Scientist: The target is a GNAT family N-acetyltransferase from Actinomycetes, or possibly one domain of it: MPDAPSVFADYQPEPHSRPDAAAPTLVEATAADVAGLAELQTSARGGLVTEWAARIGRAVGRERNAVVVARVGQELAGYATVAHLAEHPDDHAPAGYYLVGVTVAAGWRRRGIGTALTRWRMDWAWQHGPDVWCFVSAANPASIDMHLELGFTELRRGPQFQGITFSGQEGVLLRARRSA

The starting design is a 65-residue minibinder: QFFVDPQEILFHLYLYPDEDQEKDEEKELVYEKILDDGGSVTVILRVVIKKGGFVTVKEIEEIEN

Where do they meet?

Colleague: The binder's helix lies against a largely hydrophobic patch that includes target Trp52, Leu85, Val100, Phe135 and Ile164, bordered by arginines. Its strands reach target Ala44, His88, Pro89 and Gly163. Every structure and effect on binding here is computed, not measured.

Scientist: Binder Asp36 forms a salt bridge from a loop to target Arg109. What does p.Asp36Pro do?

Colleague: Predicted binding is essentially unchanged, so the starting design remains the parent, the best design so far. Proline finds no lasting target partner, which suggests the bridge is dispensable in this setting.

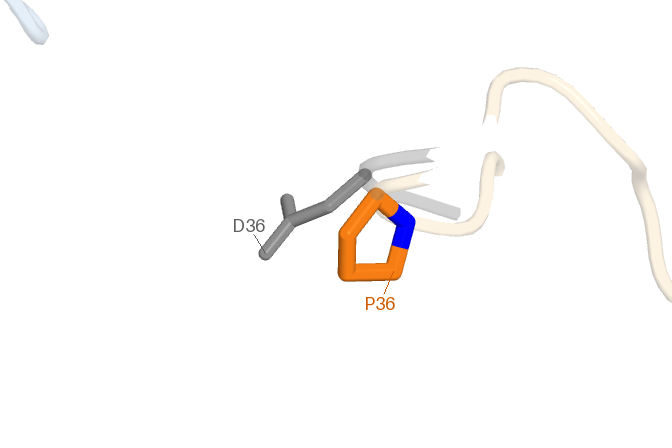
The p.Asp36Pro site, with the old binder overlaid on the new pose, the old side chain gray and the new orange; target residues, otherwise blue, are too distant to appear. Each close-up shows one of several predicted models, with close polar atoms joined by dashes; the text goes by what most predictions agree on, which may be fewer bonds.

Scientist: In the helix, binder Tyr14 touches target Arg62, Ala83 and Leu85 and hydrogen-bonds to that arginine. How about p.Tyr14Phe?

Colleague: It ranks about level and is not kept. The hydrogen bond goes, but the ring retains its neighbours and adds target Asn65 and Val100. The hydroxyl seems optional.

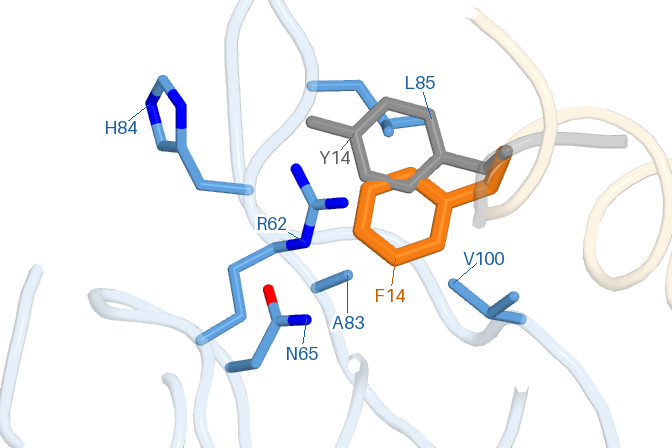
The p.Tyr14Phe site with target Arg62, Asn65, Ala83, Leu85 and Val100.

Scientist: Binder Asp5, just before the helix, has no consistent target contact. What happens with p.Asp5Leu?

Colleague: Computed binding goes down sharply, and the variant cannot be placed reliably on the target. Aspartate often stabilizes the start of a helix, a role leucine may be unable to fill.

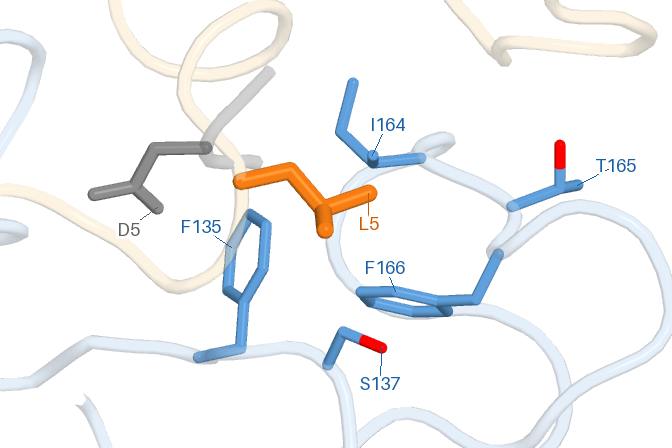
The p.Asp5Leu variant overlaid on the parent's pose, with target Phe135, Ser137, Ile164 and Phe166.

Scientist: And p.Asp5Phe, at the same aspartate?

Colleague: That comes out behind in the prediction, again with an uncertain placement. Contacts offer no explanation, but this position appears to disfavor hydrophobic side chains.

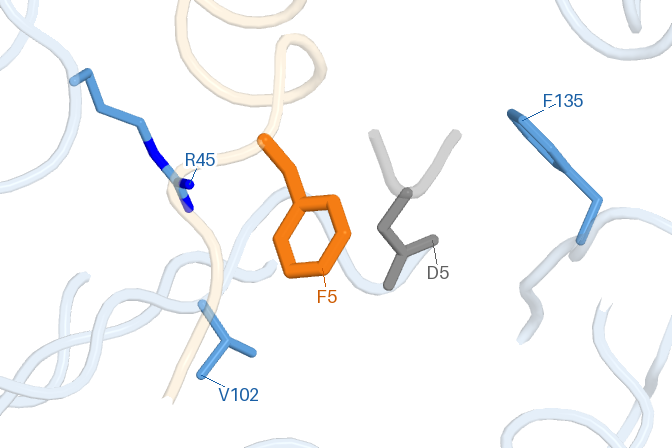
The p.Asp5Phe variant overlaid on the parent's pose, with target Arg45, Val102 and Phe135.

Scientist: Binder Gln7, in the helix, only grazes target Leu99, Val100, Gly101 and nearby residues. What follows from p.Gln7Glu?

Colleague: Predicted binding is improved, and this becomes the parent. Glu7 settles against those residues, hydrogen-bonds to the backbone of target Gly101 and forms a salt bridge with target Arg121. Adding charge at nearly the same size probably turns a loose fit into an anchor.

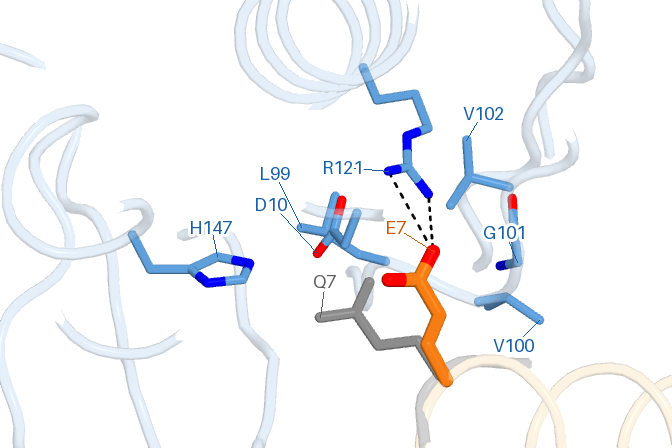
The p.Gln7Glu site with target Leu99, Val100, Gly101 and Arg121.

Scientist: With that glutamate engaging target Gly101 and Arg121, what about p.Glu7Ser?

Colleague: The predicted effect is strongly negative, and no dependable pose emerges. Serine presumably lacks both the reach and the charge for those interactions. Glu7 stays.

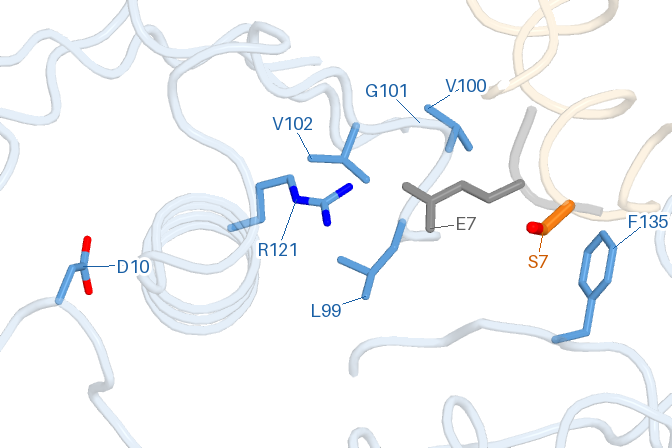
The p.Glu7Ser site with target Leu99, Val100, Gly101 and Arg121.

Scientist: Binder Gln21 sits in a loop without a regular target partner. How does p.Gln21Val fare?

Colleague: It ranks better and is carried forward. Valine has no regular partner either, although binder Lys50 now rests against target Asp90. The effect may be indirect, as the contacts do not really explain it.

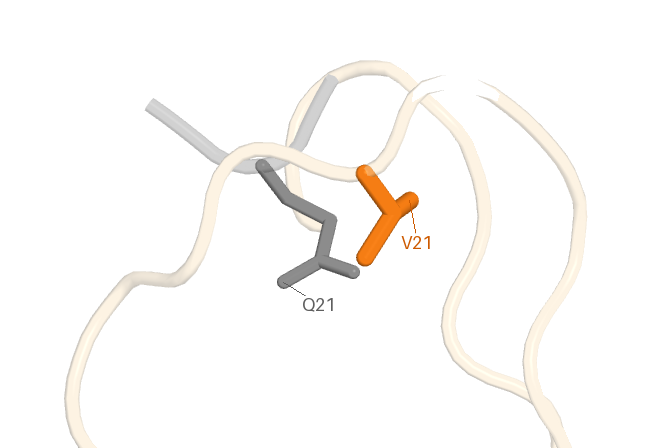
The p.Gln21Val site, with no target residue near enough to show.

Scientist: Binder Pro6, early in the helix, nestles against target Phe135, Val136 and Phe166. What does p.Pro6Trp give?

Colleague: Predicted binding is greatly reduced. Tryptophan keeps those neighbours and adds target Ser137 and Ile164, so more contact need not help. Its bulk may fit awkwardly, or proline's rigidity may matter at the helix start.

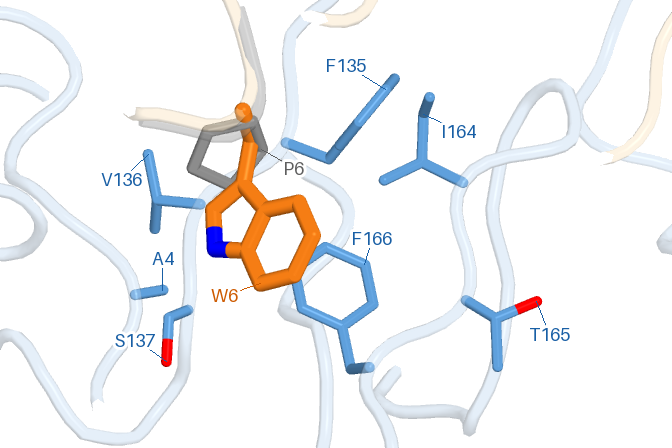
The p.Pro6Trp site with target Phe135, Val136, Ser137, Ile164 and Phe166.

Scientist: Further along the helix, binder Phe11 meets target Tyr79, Val100 and Gly101. What about p.Phe11Leu?

Colleague: Computed binding holds roughly steady, and the parent stays. Leucine loses target Tyr79 but keeps the other two, with a backbone hydrogen bond to Val100. A hydrophobic side chain without a ring seems sufficient.

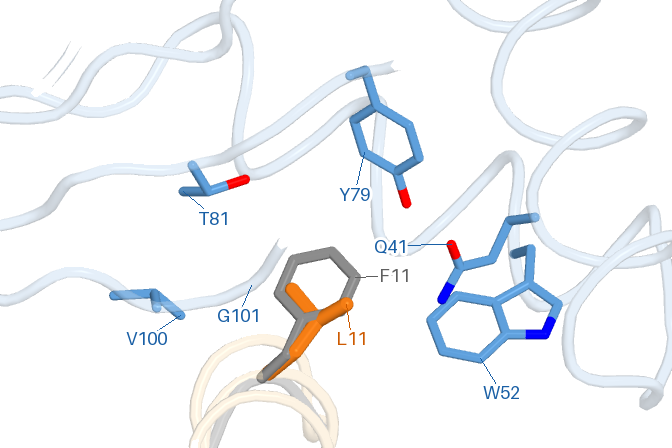
The p.Phe11Leu site with target Trp52, Tyr79, Val100 and Gly101.

Scientist: Binder Ile60, on the third strand, just brushes target Thr165 and Ser167. What is the effect of p.Ile60Asp?

Colleague: The variant ranks far worse and has no well-defined placement. Isoleucine suits strands much better than aspartate, so the replacement may disturb the binder's own fold.

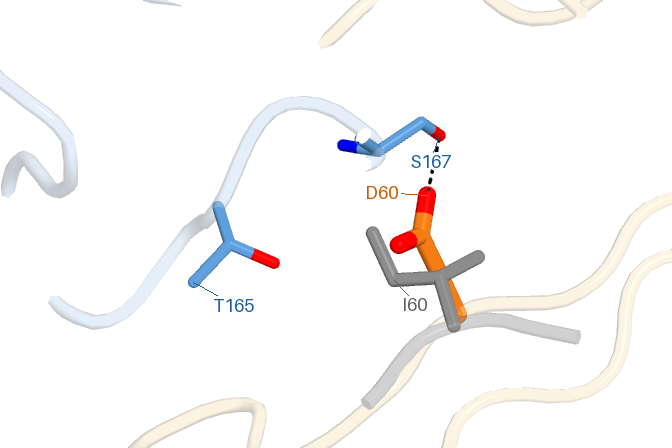
The p.Ile60Asp site with target Thr165 and Ser167.

Scientist: Binder Ile9 leans from the helix onto target Ile164. How does p.Ile9Tyr do?

Colleague: It comes out far behind in the prediction. The pose is too uncertain to assign contacts, but a large ring with a polar tip may not fit where two aliphatic side chains met.

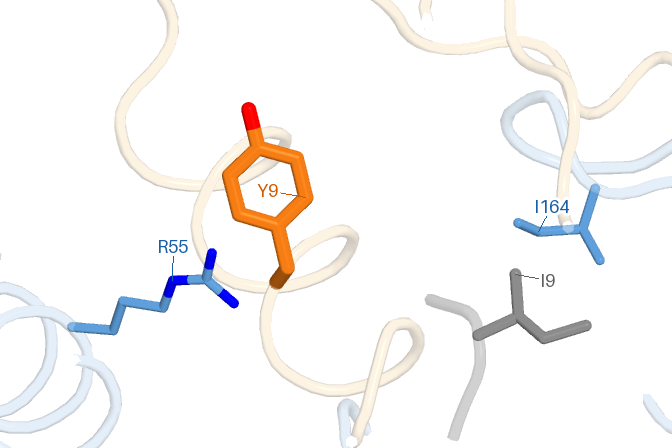
The p.Ile9Tyr variant overlaid on the parent's pose, with target Arg55 and Ile164.

Scientist: On the third strand, binder Phe54 covers target Ala86, His88 and Pro89. And with p.Phe54Val?

Colleague: Computed binding goes down. Valine still touches target His88 and Pro89 but misses Ala86, and binder Lys50 loses its packing against target Asp90. The smaller side chain probably covers too little of this loop.

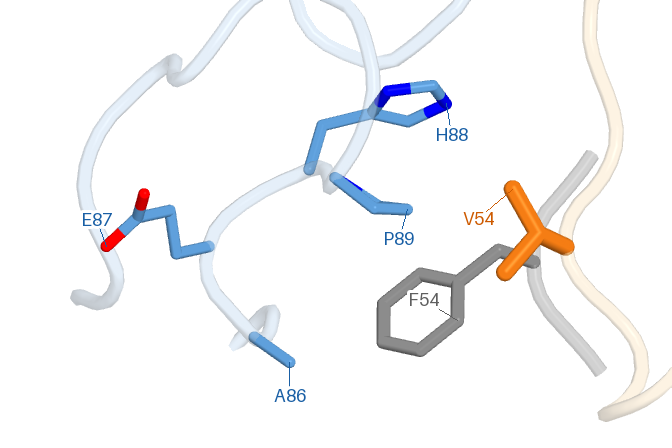
The p.Phe54Val site with target Ala86, Glu87, His88 and Pro89.

Scientist: Back at binder Asp5, still without a steady partner, what does p.Asp5Glu do?

Colleague: The predicted effect is about neutral, so aspartate stays. Glutamate reaches target Val7 and Phe8 and hydrogen-bonds to target Asn140, with no evident benefit. Given the leucine and phenylalanine results, an acidic or at least polar side chain seems to be what counts.

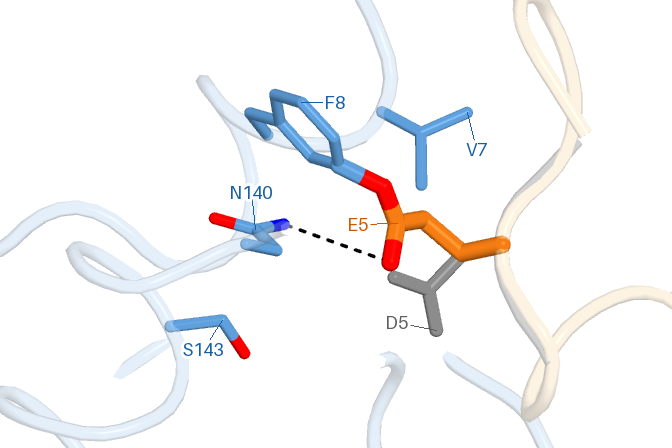
The p.Asp5Glu site with target Val7, Phe8, Asn140 and Ser143.

Scientist: Binder His12, in the helix, rests on target Trp52. What about p.His12Ile?

Colleague: It comes out ahead in the prediction and becomes the parent. Isoleucine also rests on target Trp52. Meanwhile, binder Tyr14 gains target Thr81, and binder Tyr16 and Asp18 engage target Arg55, through packing and a salt bridge respectively. A more hydrophobic partner for the tryptophan may seat the helix better.

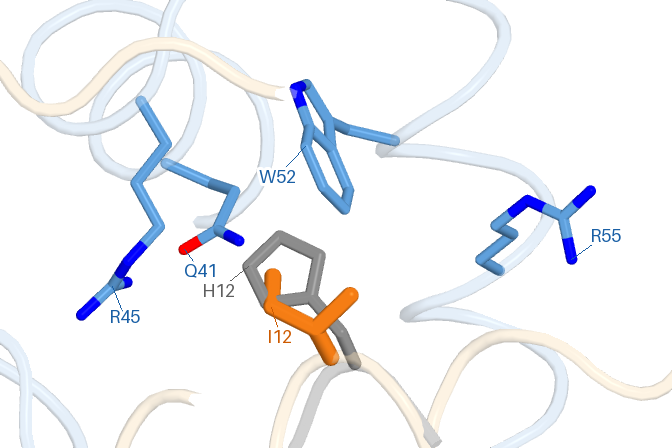
The p.His12Ile site with target Gln41, Arg45, Trp52 and Arg55.

Scientist: Binder Asp36 still pairs with target Arg109. How does p.Asp36Asn compare?

Colleague: Predicted binding is reduced. The salt bridge becomes a hydrogen bond, and binder Leu15, Tyr16 and Asp18 lose interactions with target Arg55. Proline was tolerated in an earlier parent, so lost charge alone is not a convincing explanation.

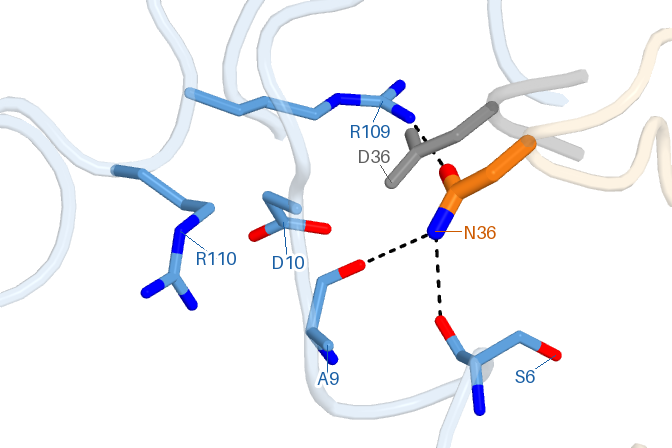
The p.Asp36Asn site with target Asp10, Arg109 and Arg110.

Scientist: Binder Lys33, on the first strand, makes only glancing contact with target Ala44. What happens with p.Lys33Tyr?

Colleague: Computed binding goes down steeply. Tyrosine lies against target Arg45, while binder Glu8 loses its packing there. Binder Leu10 and Tyr14 also lose target Ile164 and Thr81, respectively. The ring may compete with the helix and shift it.

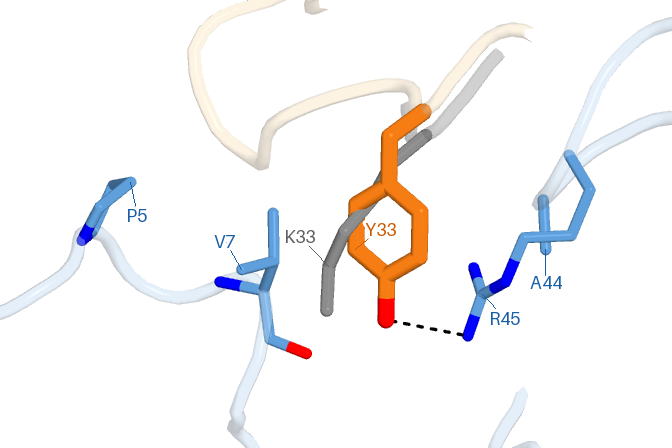
The p.Lys33Tyr site with target Pro5, Val7, Ala44 and Arg45.

Scientist: Binder Tyr14 now touches target Arg62, Thr81, Ala83, Leu85 and Val100. What does p.Tyr14Leu do?

Colleague: It ranks much worse. A backbone hydrogen bond to target Arg62 survives, but packing shrinks to target Ala83 and Val100. Since phenylalanine was tolerated earlier, this surface probably needs a broad aromatic ring.

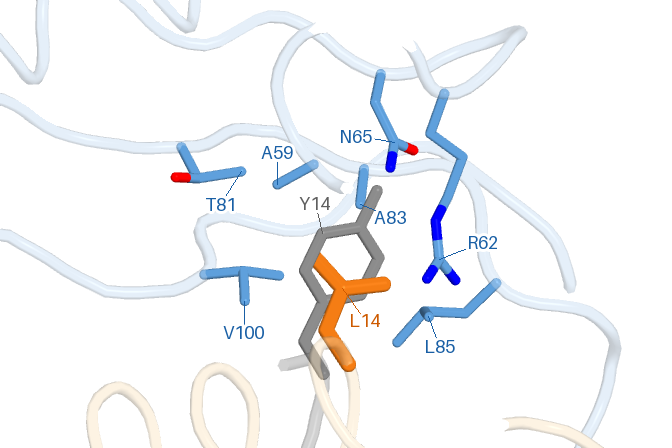
The p.Tyr14Leu site with target Arg62, Thr81, Ala83, Leu85 and Val100.

Scientist: Which design is best overall?

Colleague: The one carrying p.Gln7Glu + p.His12Ile + p.Gln21Val, which ranks far better than the start and has a confidently predicted interface: QFFVDPEEILFILYLYPDEDVEKDEEKELVYEKILDDGGSVTVILRVVIKKGGFVTVKEIEEIEN

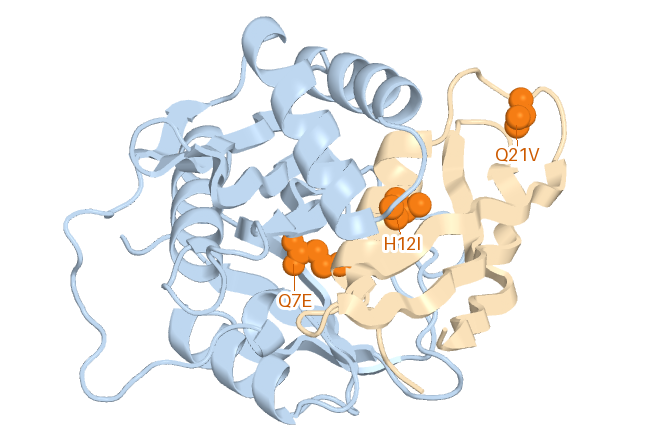
The final complex, with the target pale blue, the binder pale orange and the replaced side chains as orange spheres.

Scientist: So what does this target want from a binder?

Colleague: The predictions favor a helix with glutamate at binder position 7, reaching target Gly101 and Arg121, surrounded by well-fitted hydrophobic groups. Those are binder Pro6 against target Phe135, binder Ile9 against target Ile164, binder Ile12 against target Trp52, and an aromatic ring at position 14. Position 11 accepts phenylalanine or leucine. Beyond the helix, they favor binder Phe54 over the target's His88 loop, an acidic residue at position 5 and, for unclear reasons, Val21.

They argue against large rings at binder positions 6, 9 and 33, hydrophobic residues at 5, serine at 7, smaller aliphatic side chains at 14 and 54, asparagine at 36 and aspartate at 60. Even positions that scarcely meet the target can matter greatly to predicted binding.